Designing a minibinder against UPF0235 protein NIS_1507

The target is UPF0235 protein NIS_1507, from Campylobacterota.

Target sequence: MWYKIEDDQVHMFIKAQPNASKNKIAGILGDSLKIAIKAPAVEGAANKELVKFLSKTFKVAKSDIVFASGETSKRKHIVMPYNKKIDDFIKELTQ

Starting binder sequence: SSERLARLAALYAKRGYYRRARRTLRRLARRLTKEEFMSVTERVEDPRVRYVFLQVYNKHYIMQ

Predicted starting complex, target first:
């Protein structure tokens, strides 16, 4: 499952694809949400751009978006506050 | 001790004293490696308390 709701938090399992021309949610692949990231595949750059993109997309403060694991792997485990924008996104993608 | 700091931080977070919890966790982070801090974090059972630990983990070790 590419996401899990736990209390007032959402866990997302994201497969980041660096070196993209645009930041874009590219769909679900198995147990991961694929996200294209406009950043080089260098230490920290892709992670910073991913956090920026998620913050803008879901209206969550960057400081509230945290890696629970995988900050050095391509499959990232992200935790952030659950909100209506995220709820709408999940419903649109899975219904 | 590191164990005492972790327990104190968890207690503050459980009571909603988030600034104090994070301050205590920053003190803990200065004493521990990245891997040790995550190990402590993983032992926290309450998801809301664990999230506060993750906030400090990310700021101190990941997002500089």
């Amino acid at each position: 499952m590419w996401y899990k709701i736990e209390d007032d938090q959402v866990h997302m399992f994201i497969k980041a694809q660096p070196n993209a021309s645009k930041n874009k949610i590219a769909g679900i692949l198995g147990d991961s949400l694929k996200i294209a990231i406009k950043a080089p595949a260098v230490e920290g750059a892709a992670n910073k751009e991913l956090v920026k993109f998620l913050s803008k997309t879901f209206k969550v403060a960057k400081s509230d978006i945290v890696f629970a694991s995988g900050e050095t792997s391509k499959r990232k485990h992200i935790v952030m506050p659950y909100n209506k924008k995220i709820d709408d996104f999940i419903k649109e993608l899975t219904q | 001790s590191s164990e005492r700091l972790a327990r104190l931080a968890a207690l503050y977070a459980k009571r909603g004293y988030y600034r104090r919890a994070r301050r205590t966790l920053r003190r803990l982070a200065r004493r521990l490696t990245k891997e040790e801090f995550m190990s402590v974090t993983e032992r926290v059972e309450d998801p809301r308390v664990r999230y506060v630990f993750l906030q400090v983990y990310n700021k101190h070790y990941i997002m500089q």

Every structure and binding outcome here is a computed prediction, and none has been measured in an experiment.

Step 1. Problem: The starting design is the first running best. Its Ile62, in helix 4, packs against the target's Glu71. What does the mutation I62E do? Solution: It brings a large predicted loss and is dropped. The binder can no longer be placed with confidence, probably because a hydrophobic contact has become a negative charge beside an acidic target residue.

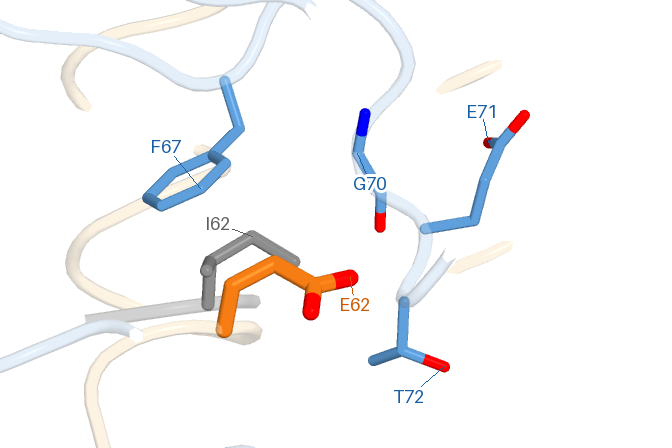
I62E is shown with the old side chain in gray, the new one in orange, and target residues Phe67, Gly70, Glu71 and Thr72 in blue. Each close-up shows one of several predicted models, with close polar atoms joined by dashes; some don't hold up in repeat predictions, and the text doesn't count them.

Step 2. Problem: Met38, in binder helix 3, only grazes the target's Ala68. How does M38F fare? Solution: It ranks about the same, so Met38 stays. The ring rests against target Ala68 and Ser69, while binder Tyr57 loses its hydrogen bond to target Glu71. The two effects may cancel.

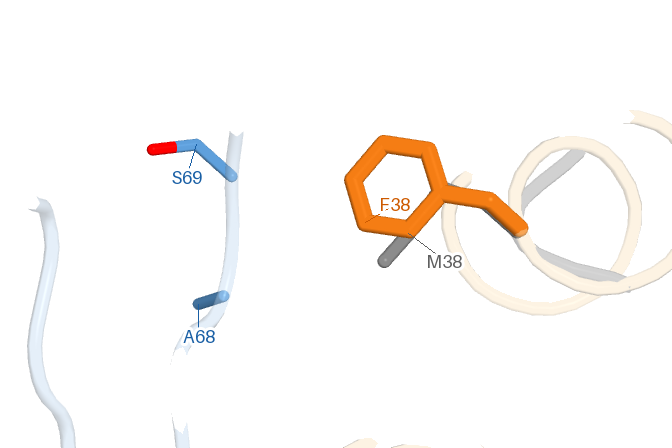
M38F is shown with target Ala68 and Ser69.

Step 3. Problem: Binder Leu54 and Tyr57 sit in helix 4, the first packing against target Val66 and Ala68 and the second hydrogen bonding to target Glu71. Met63, in the binder's terminal loop, touches target Val51. What follows from L54V, Y57F and M63F together? Solution: The variant ranks far worse and is discarded. No reliable binding arrangement emerges. A shorter side chain, a missing hydroxyl or a bulkier loop residue could each contribute, and this step cannot separate them.

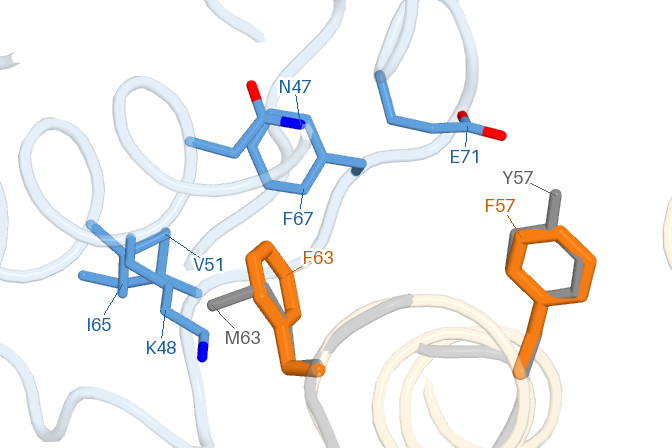
M63F and Y57F are overlaid on the earlier design's pose, with target Asn47, Lys48, Val51, Ile65, Phe67 and Glu71.

Step 4. Problem: Binder Leu54 lies against Val66 and Ala68 on a target strand. What happens with L54I, which keeps the size but moves the branch point? Solution: It is predicted to impair binding severely, and Leu54 stays. The binder's position becomes uncertain. Isoleucine branches next to the backbone, which may suit both the helix and the fit against the strand less well.

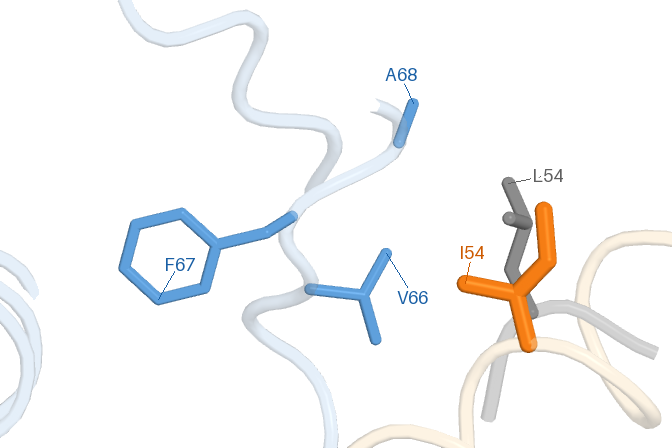
L54I is shown with target Val66, Phe67 and Ala68.

Step 5. Problem: Gln64 ends the binder and has no consistent contact with the target. What is the effect of Q64R? Solution: The ranking is essentially unchanged, and the mutation is not kept. Arginine finds no lasting partner either, which probably explains why the added charge matters so little.

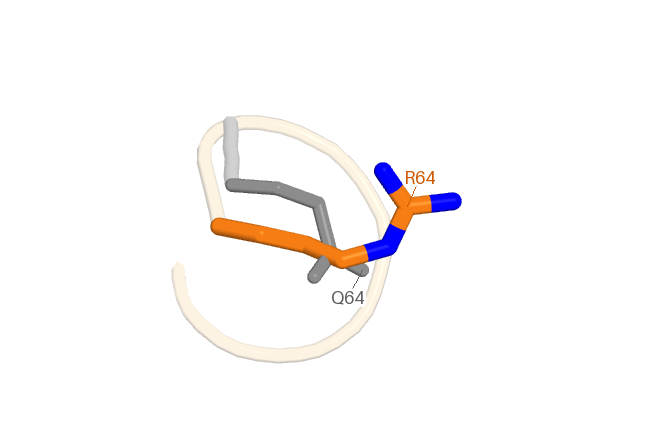
Q64R is shown with no target residue near enough to draw.

Step 6. Problem: L54V alone puts a smaller hydrophobic side chain where binder Leu54 meets target Val66 and Ala68. How does it rank? Solution: It ranks far worse than the running best and is dropped. The complex has no dependable predicted geometry. Valine shares isoleucine's early branch, so the site appears to need leucine's shape as well as its hydrophobicity. This mutation alone could account for the loss in step 3.

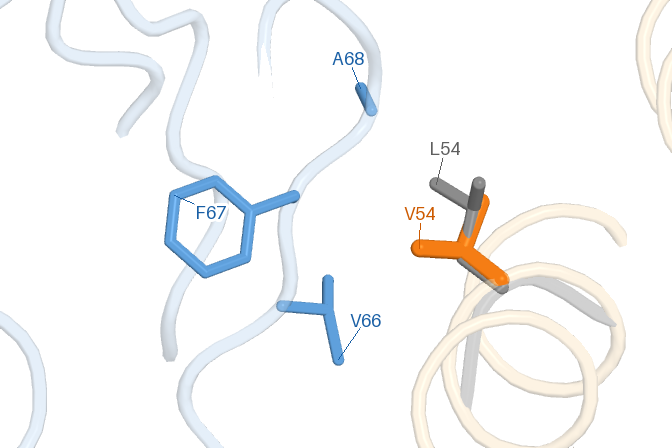
L54V is overlaid on the earlier design's pose, with target Val66, Phe67 and Ala68.

Step 7. Problem: Lys34, in binder helix 3, forms a salt bridge with target Glu71. What comes of K34E? Solution: The mutation is computed to be unfavorable, so Lys34 remains. The new glutamate lies near target Glu71, which also loses its hydrogen bond with binder Tyr57. Trading attraction for repulsion is the likely cause.

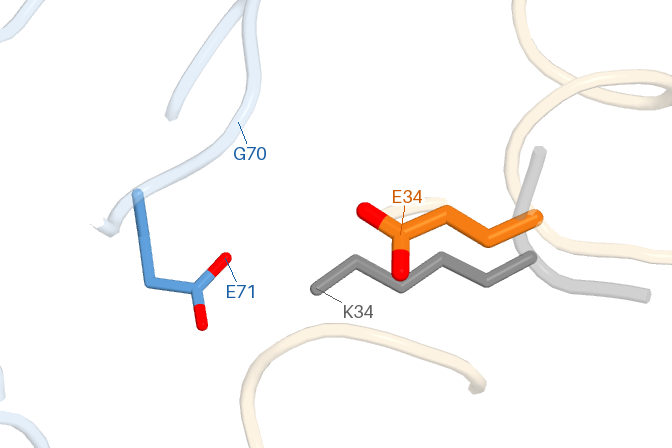
K34E is shown with target Gly70 and Glu71.

Step 8. Problem: Gln55, in binder helix 4, hydrogen bonds to target Asp64. How does the design respond to Q55D? Solution: The predicted loss is large, and Gln55 is retained. The binder finds no well-defined place on the target. Aspartate is shorter, normally cannot donate a hydrogen bond, and would probably be repelled by target Asp64.

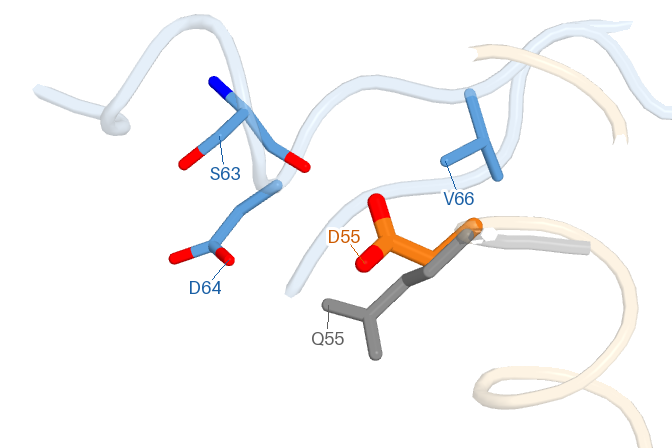
Q55D is overlaid on the earlier design's pose, with target Ser63, Asp64 and Val66.

Step 9. Problem: The binder's loop residue Met63 reaches Val51 on a target helix. What does M63V change? Solution: The design ranks worse and is set aside. The valine packs against target Phe67 instead, and binder Pro47 loses its packing with target Glu6. The binder may shift a little, but the contacts do not establish why the ranking falls.

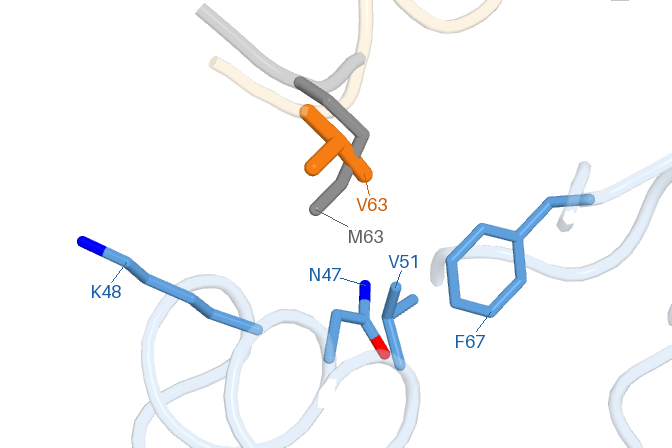
M63V is shown with target Asn47, Lys48, Val51 and Phe67.

Step 10. Problem: Binder Tyr57 hydrogen bonds to target Glu71. What happens when Y57K places a positive charge here? Solution: It is predicted to impair binding, and Tyr57 stays. Rather than pairing with the glutamate, the lysine bonds to the backbone of target Phe67 and Ala68, while binder Gln55 gains packing against target Val66. These contacts apparently do not make up for the rigid ring and its hydrogen bond.

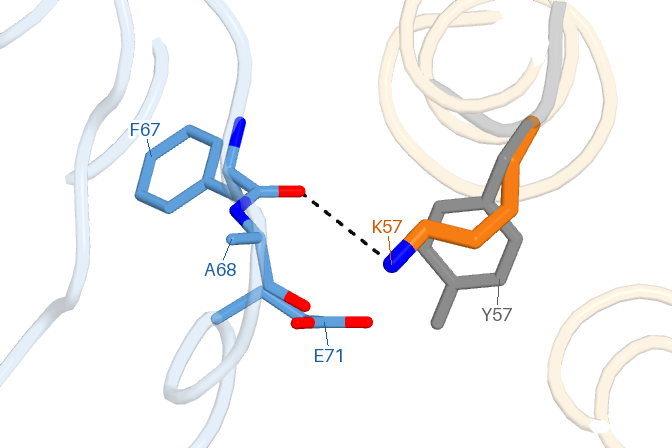
Y57K is shown with target Phe67, Ala68 and Glu71.

Step 11. Problem: Binder Met38 brushes target Ala68, Arg48 in binder helix 4 lightly contacts target Asp7, Asp8 and Gln9, and binder Leu54 rests on target Val66 and Ala68. How do M38T, R48E and L54I fare together? Solution: They are computed to be strongly unfavorable, and none is kept. No trustworthy pose is found. L54I is enough for such a loss in step 4, so little can be learned about the other two, although a glutamate near two aspartates could add repulsion.

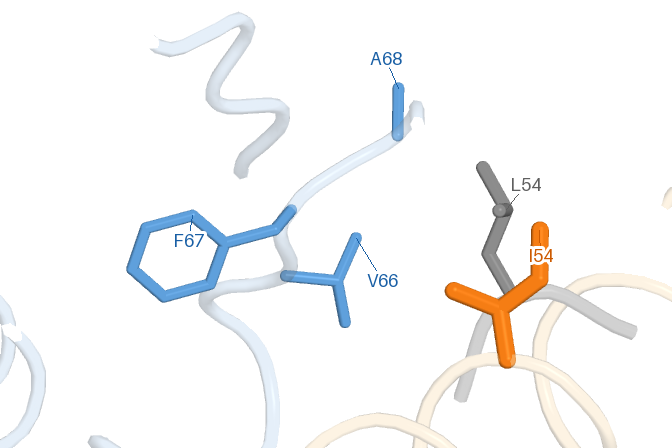
L54I is shown beside target Val66, Phe67 and Ala68.

Step 12. Problem: Pro47, in binder helix 4, packs against target Glu6 and makes a backbone hydrogen bond to target Gln9. What does P47F do? Solution: It gives a predicted gain and becomes the running best. The ring lies against target His11 and Val79. Binder Arg48 now packs against target Asp7, and binder Gln55 adds a hydrogen bond to the backbone of target Ser63 and packing with target Val66. The larger hydrophobic side chain may help by covering a different patch and reseating the helix.

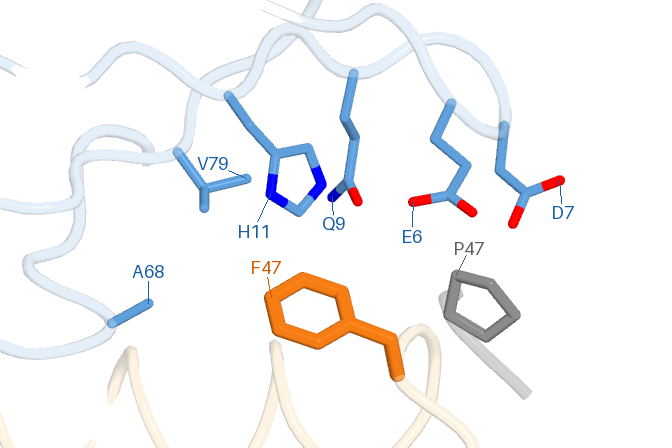
P47F is shown with target Glu6, Asp7, Gln9, His11, Ala68 and Val79.

Step 13. Problem: Tyr51, in binder helix 4, sits against target Gln9, Val66 and Val79 and hydrogen bonds to the backbone of target Asp64. What is the result of Y51F? Solution: The variant ranks far worse and is not carried forward. The ring keeps its packing partners and touches target Asp64, but the hydrogen bond is gone. That bond may matter in this particular setting, with binder Phe47 one helical turn away and also leaning on target Val79.

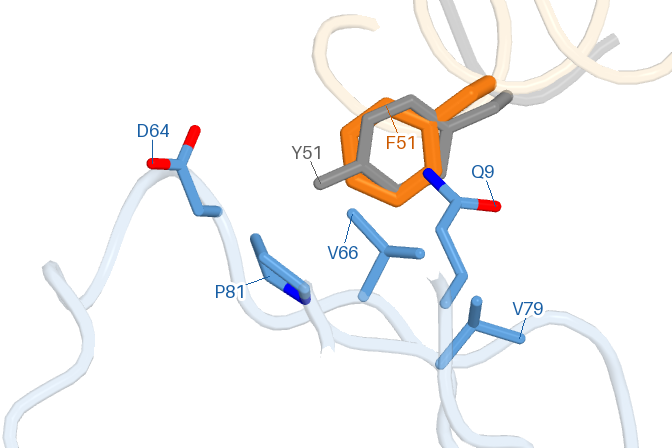
Y51F is shown with target Gln9, Asp64, Val66, Val79 and Pro81.

Step 14. Problem: Binder Ile62 packs against target Glu71. How does its isomer perform in I62L? Solution: The mutation is predicted to improve binding and joins P47F in the running best. Leucine keeps the contact with target Glu71 and also reaches target Phe67. Branching farther from the backbone probably brings it to that ring, and leucine generally suits helices well.

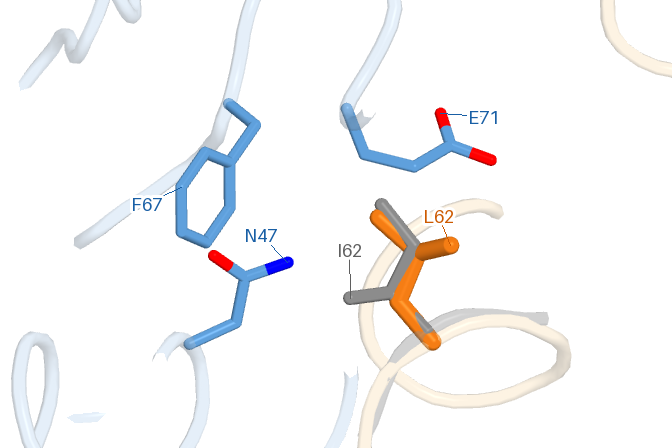
I62L is shown with target Asn47, Phe67 and Glu71.

Step 15. Problem: Along helix 4, binder Leu54 contacts target Val66 and Ala68, and binder Leu62 contacts target Phe67 and Glu71. Between them, binder Asn58 packs against target Val66 and Phe67 and hydrogen bonds to the latter's backbone. What follows from L54S, N58A and L62A? Solution: A large predicted loss leaves the running best as it is. The binder cannot be positioned reliably, plausibly because shortening all three side chains removes much of the surface that meets the strand. Their individual shares are unknown.

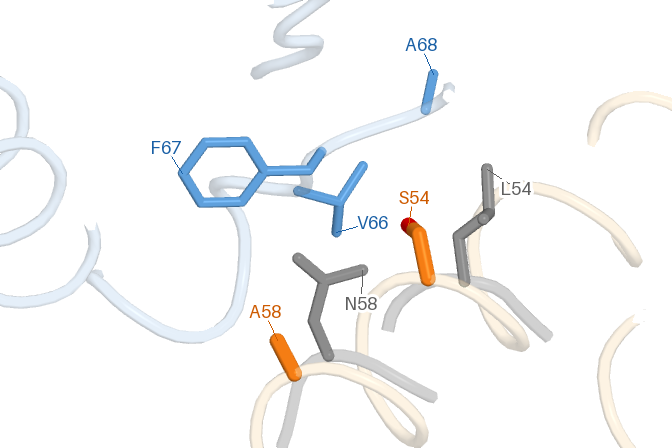
L54S and N58A are overlaid on the earlier design's pose, with target Val66, Phe67 and Ala68.

Step 16. Problem: Thr41, in binder helix 3, has no stable target contact. In the running best, Phe47 touches target His11, Ala68 and Val79, while binder Tyr51 touches target Gln9, Val66 and Val79 and bonds to the backbone of target Asp64. How do T41V, F47P and Y51F rank together? Solution: They rank worse and are dropped. Binder Val41 finds no partner, Pro47 only skims target Asp7 and Gln9, and binder Phe51 packs against target Asp64, Val66 and Val79 without the hydrogen bond. Binder Tyr57 also loses its bond to target Glu71. Looser contact along helix 4 may explain the loss, but no single mutation can be blamed.

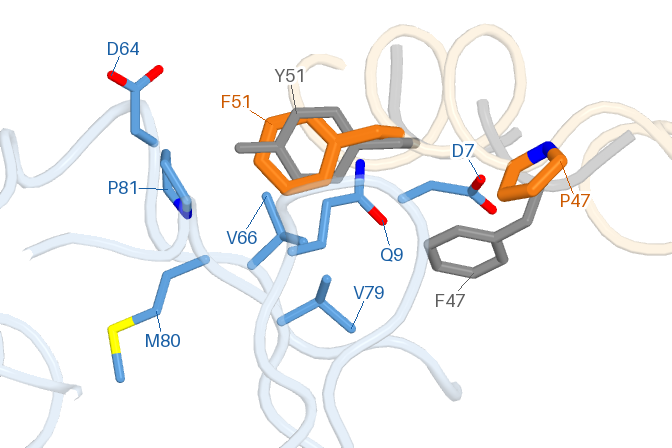
Y51F and F47P are shown with target Asp7, Gln9, Asp64, Val66, Val79, Met80 and Pro81.

Step 17. Problem: Binder Gln55 hydrogen bonds to target Asp64 and the backbone of target Ser63, and lies against target Val66. What does Q55H do? Solution: It is computed to be highly unfavorable, so Gln55 stays. The predicted placement becomes unreliable. Histidine can form hydrogen bonds, but its ring probably cannot match the reach and geometry of glutamine's flexible amide side chain.

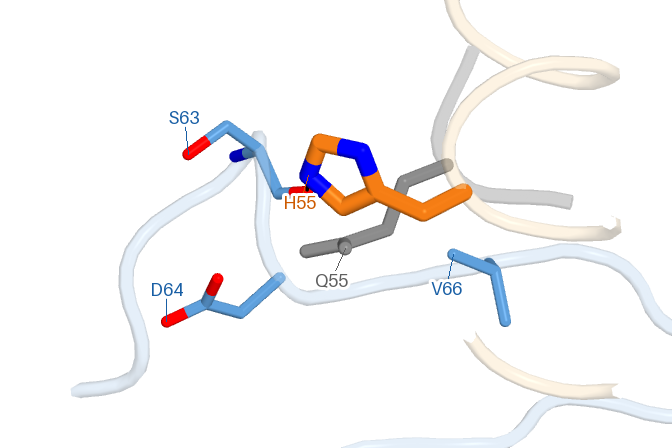
Q55H is shown with target Ser63, Asp64 and Val66.

Step 18. Problem: Binder Phe47 and Tyr51 have the contacts they start with in step 16, and binder Met63 now packs against target Asn47, Lys48 and Phe67. How do F47P, Y51F and M63Q rank together? Solution: They rank better, and all three enter the running best. Binder Pro47 regains its packing with target Glu6 and its backbone bond to target Gln9, and binder Arg50 recovers the salt bridge to target Glu6 seen in the starting design. Binder Phe51 nestles against target Gln9, Asp64, Val66, Val79 and Met80. Binder Gln63 makes no persistent contact, but its neighbor Gln64 now meets target Phe67, while binder Gln55 lets go of target Val66. The helix may settle differently, making up for the missing hydroxyl. This variant differs from that of step 16 at both binder positions 41 and 63, so M63Q cannot take sole credit.

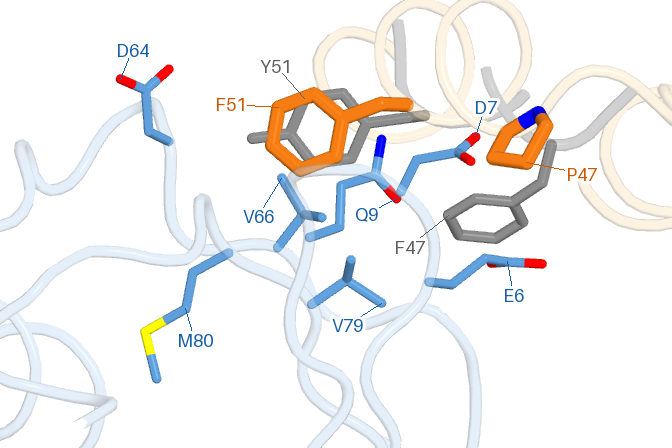
Y51F and F47P are shown with target Glu6, Asp7, Gln9, Asp64, Val66, Val79 and Met80.

The overall best is the design from step 18. It carries Y51F, I62L and M63Q relative to the starting design and ranks far better, with a confidently predicted interface.

Final binder sequence: SSERLARLAALYAKRGYYRRARRTLRRLARRLTKEEFMSVTERVEDPRVRFVFLQVYNKHYLQQ

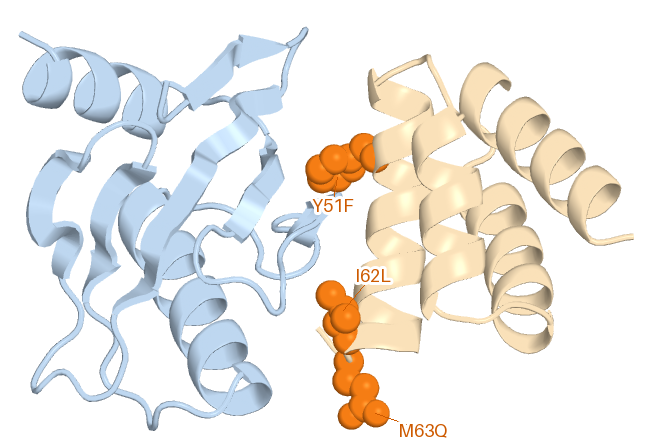
The whole final complex is shown with the target in pale blue, the binder in pale orange, and side chains that differ from the start as orange spheres.

The predictions favor a binder helix laid along the target strand that holds Val66, Phe67 and Ala68. Leucine is the preferred side chain among those tried at binder positions 54 and 62. Between them, binder Asn58 bonds to the strand's backbone, though it is never tested alone. A ring at binder position 51 covers target Val66 and Val79, and the choice of ring depends on context: tyrosine is favored alongside binder Phe47, while the best design combines phenylalanine with binder Pro47 and Gln63.

Around this core, the predictions favor positive charges and hydrogen bond donors facing the target's acidic residues. Binder Lys34 and Tyr57 engage target Glu71, binder Gln55 engages target Asp64, and binder Arg48 and Arg50 pair with target Asp8 and Glu6, respectively. The predictions disfavor acidic side chains at binder positions 34, 55 and 62, isoleucine or valine at 54, histidine at 55, lysine at 57, valine at 63, and shortening the side chains at 54, 58 and 62 together.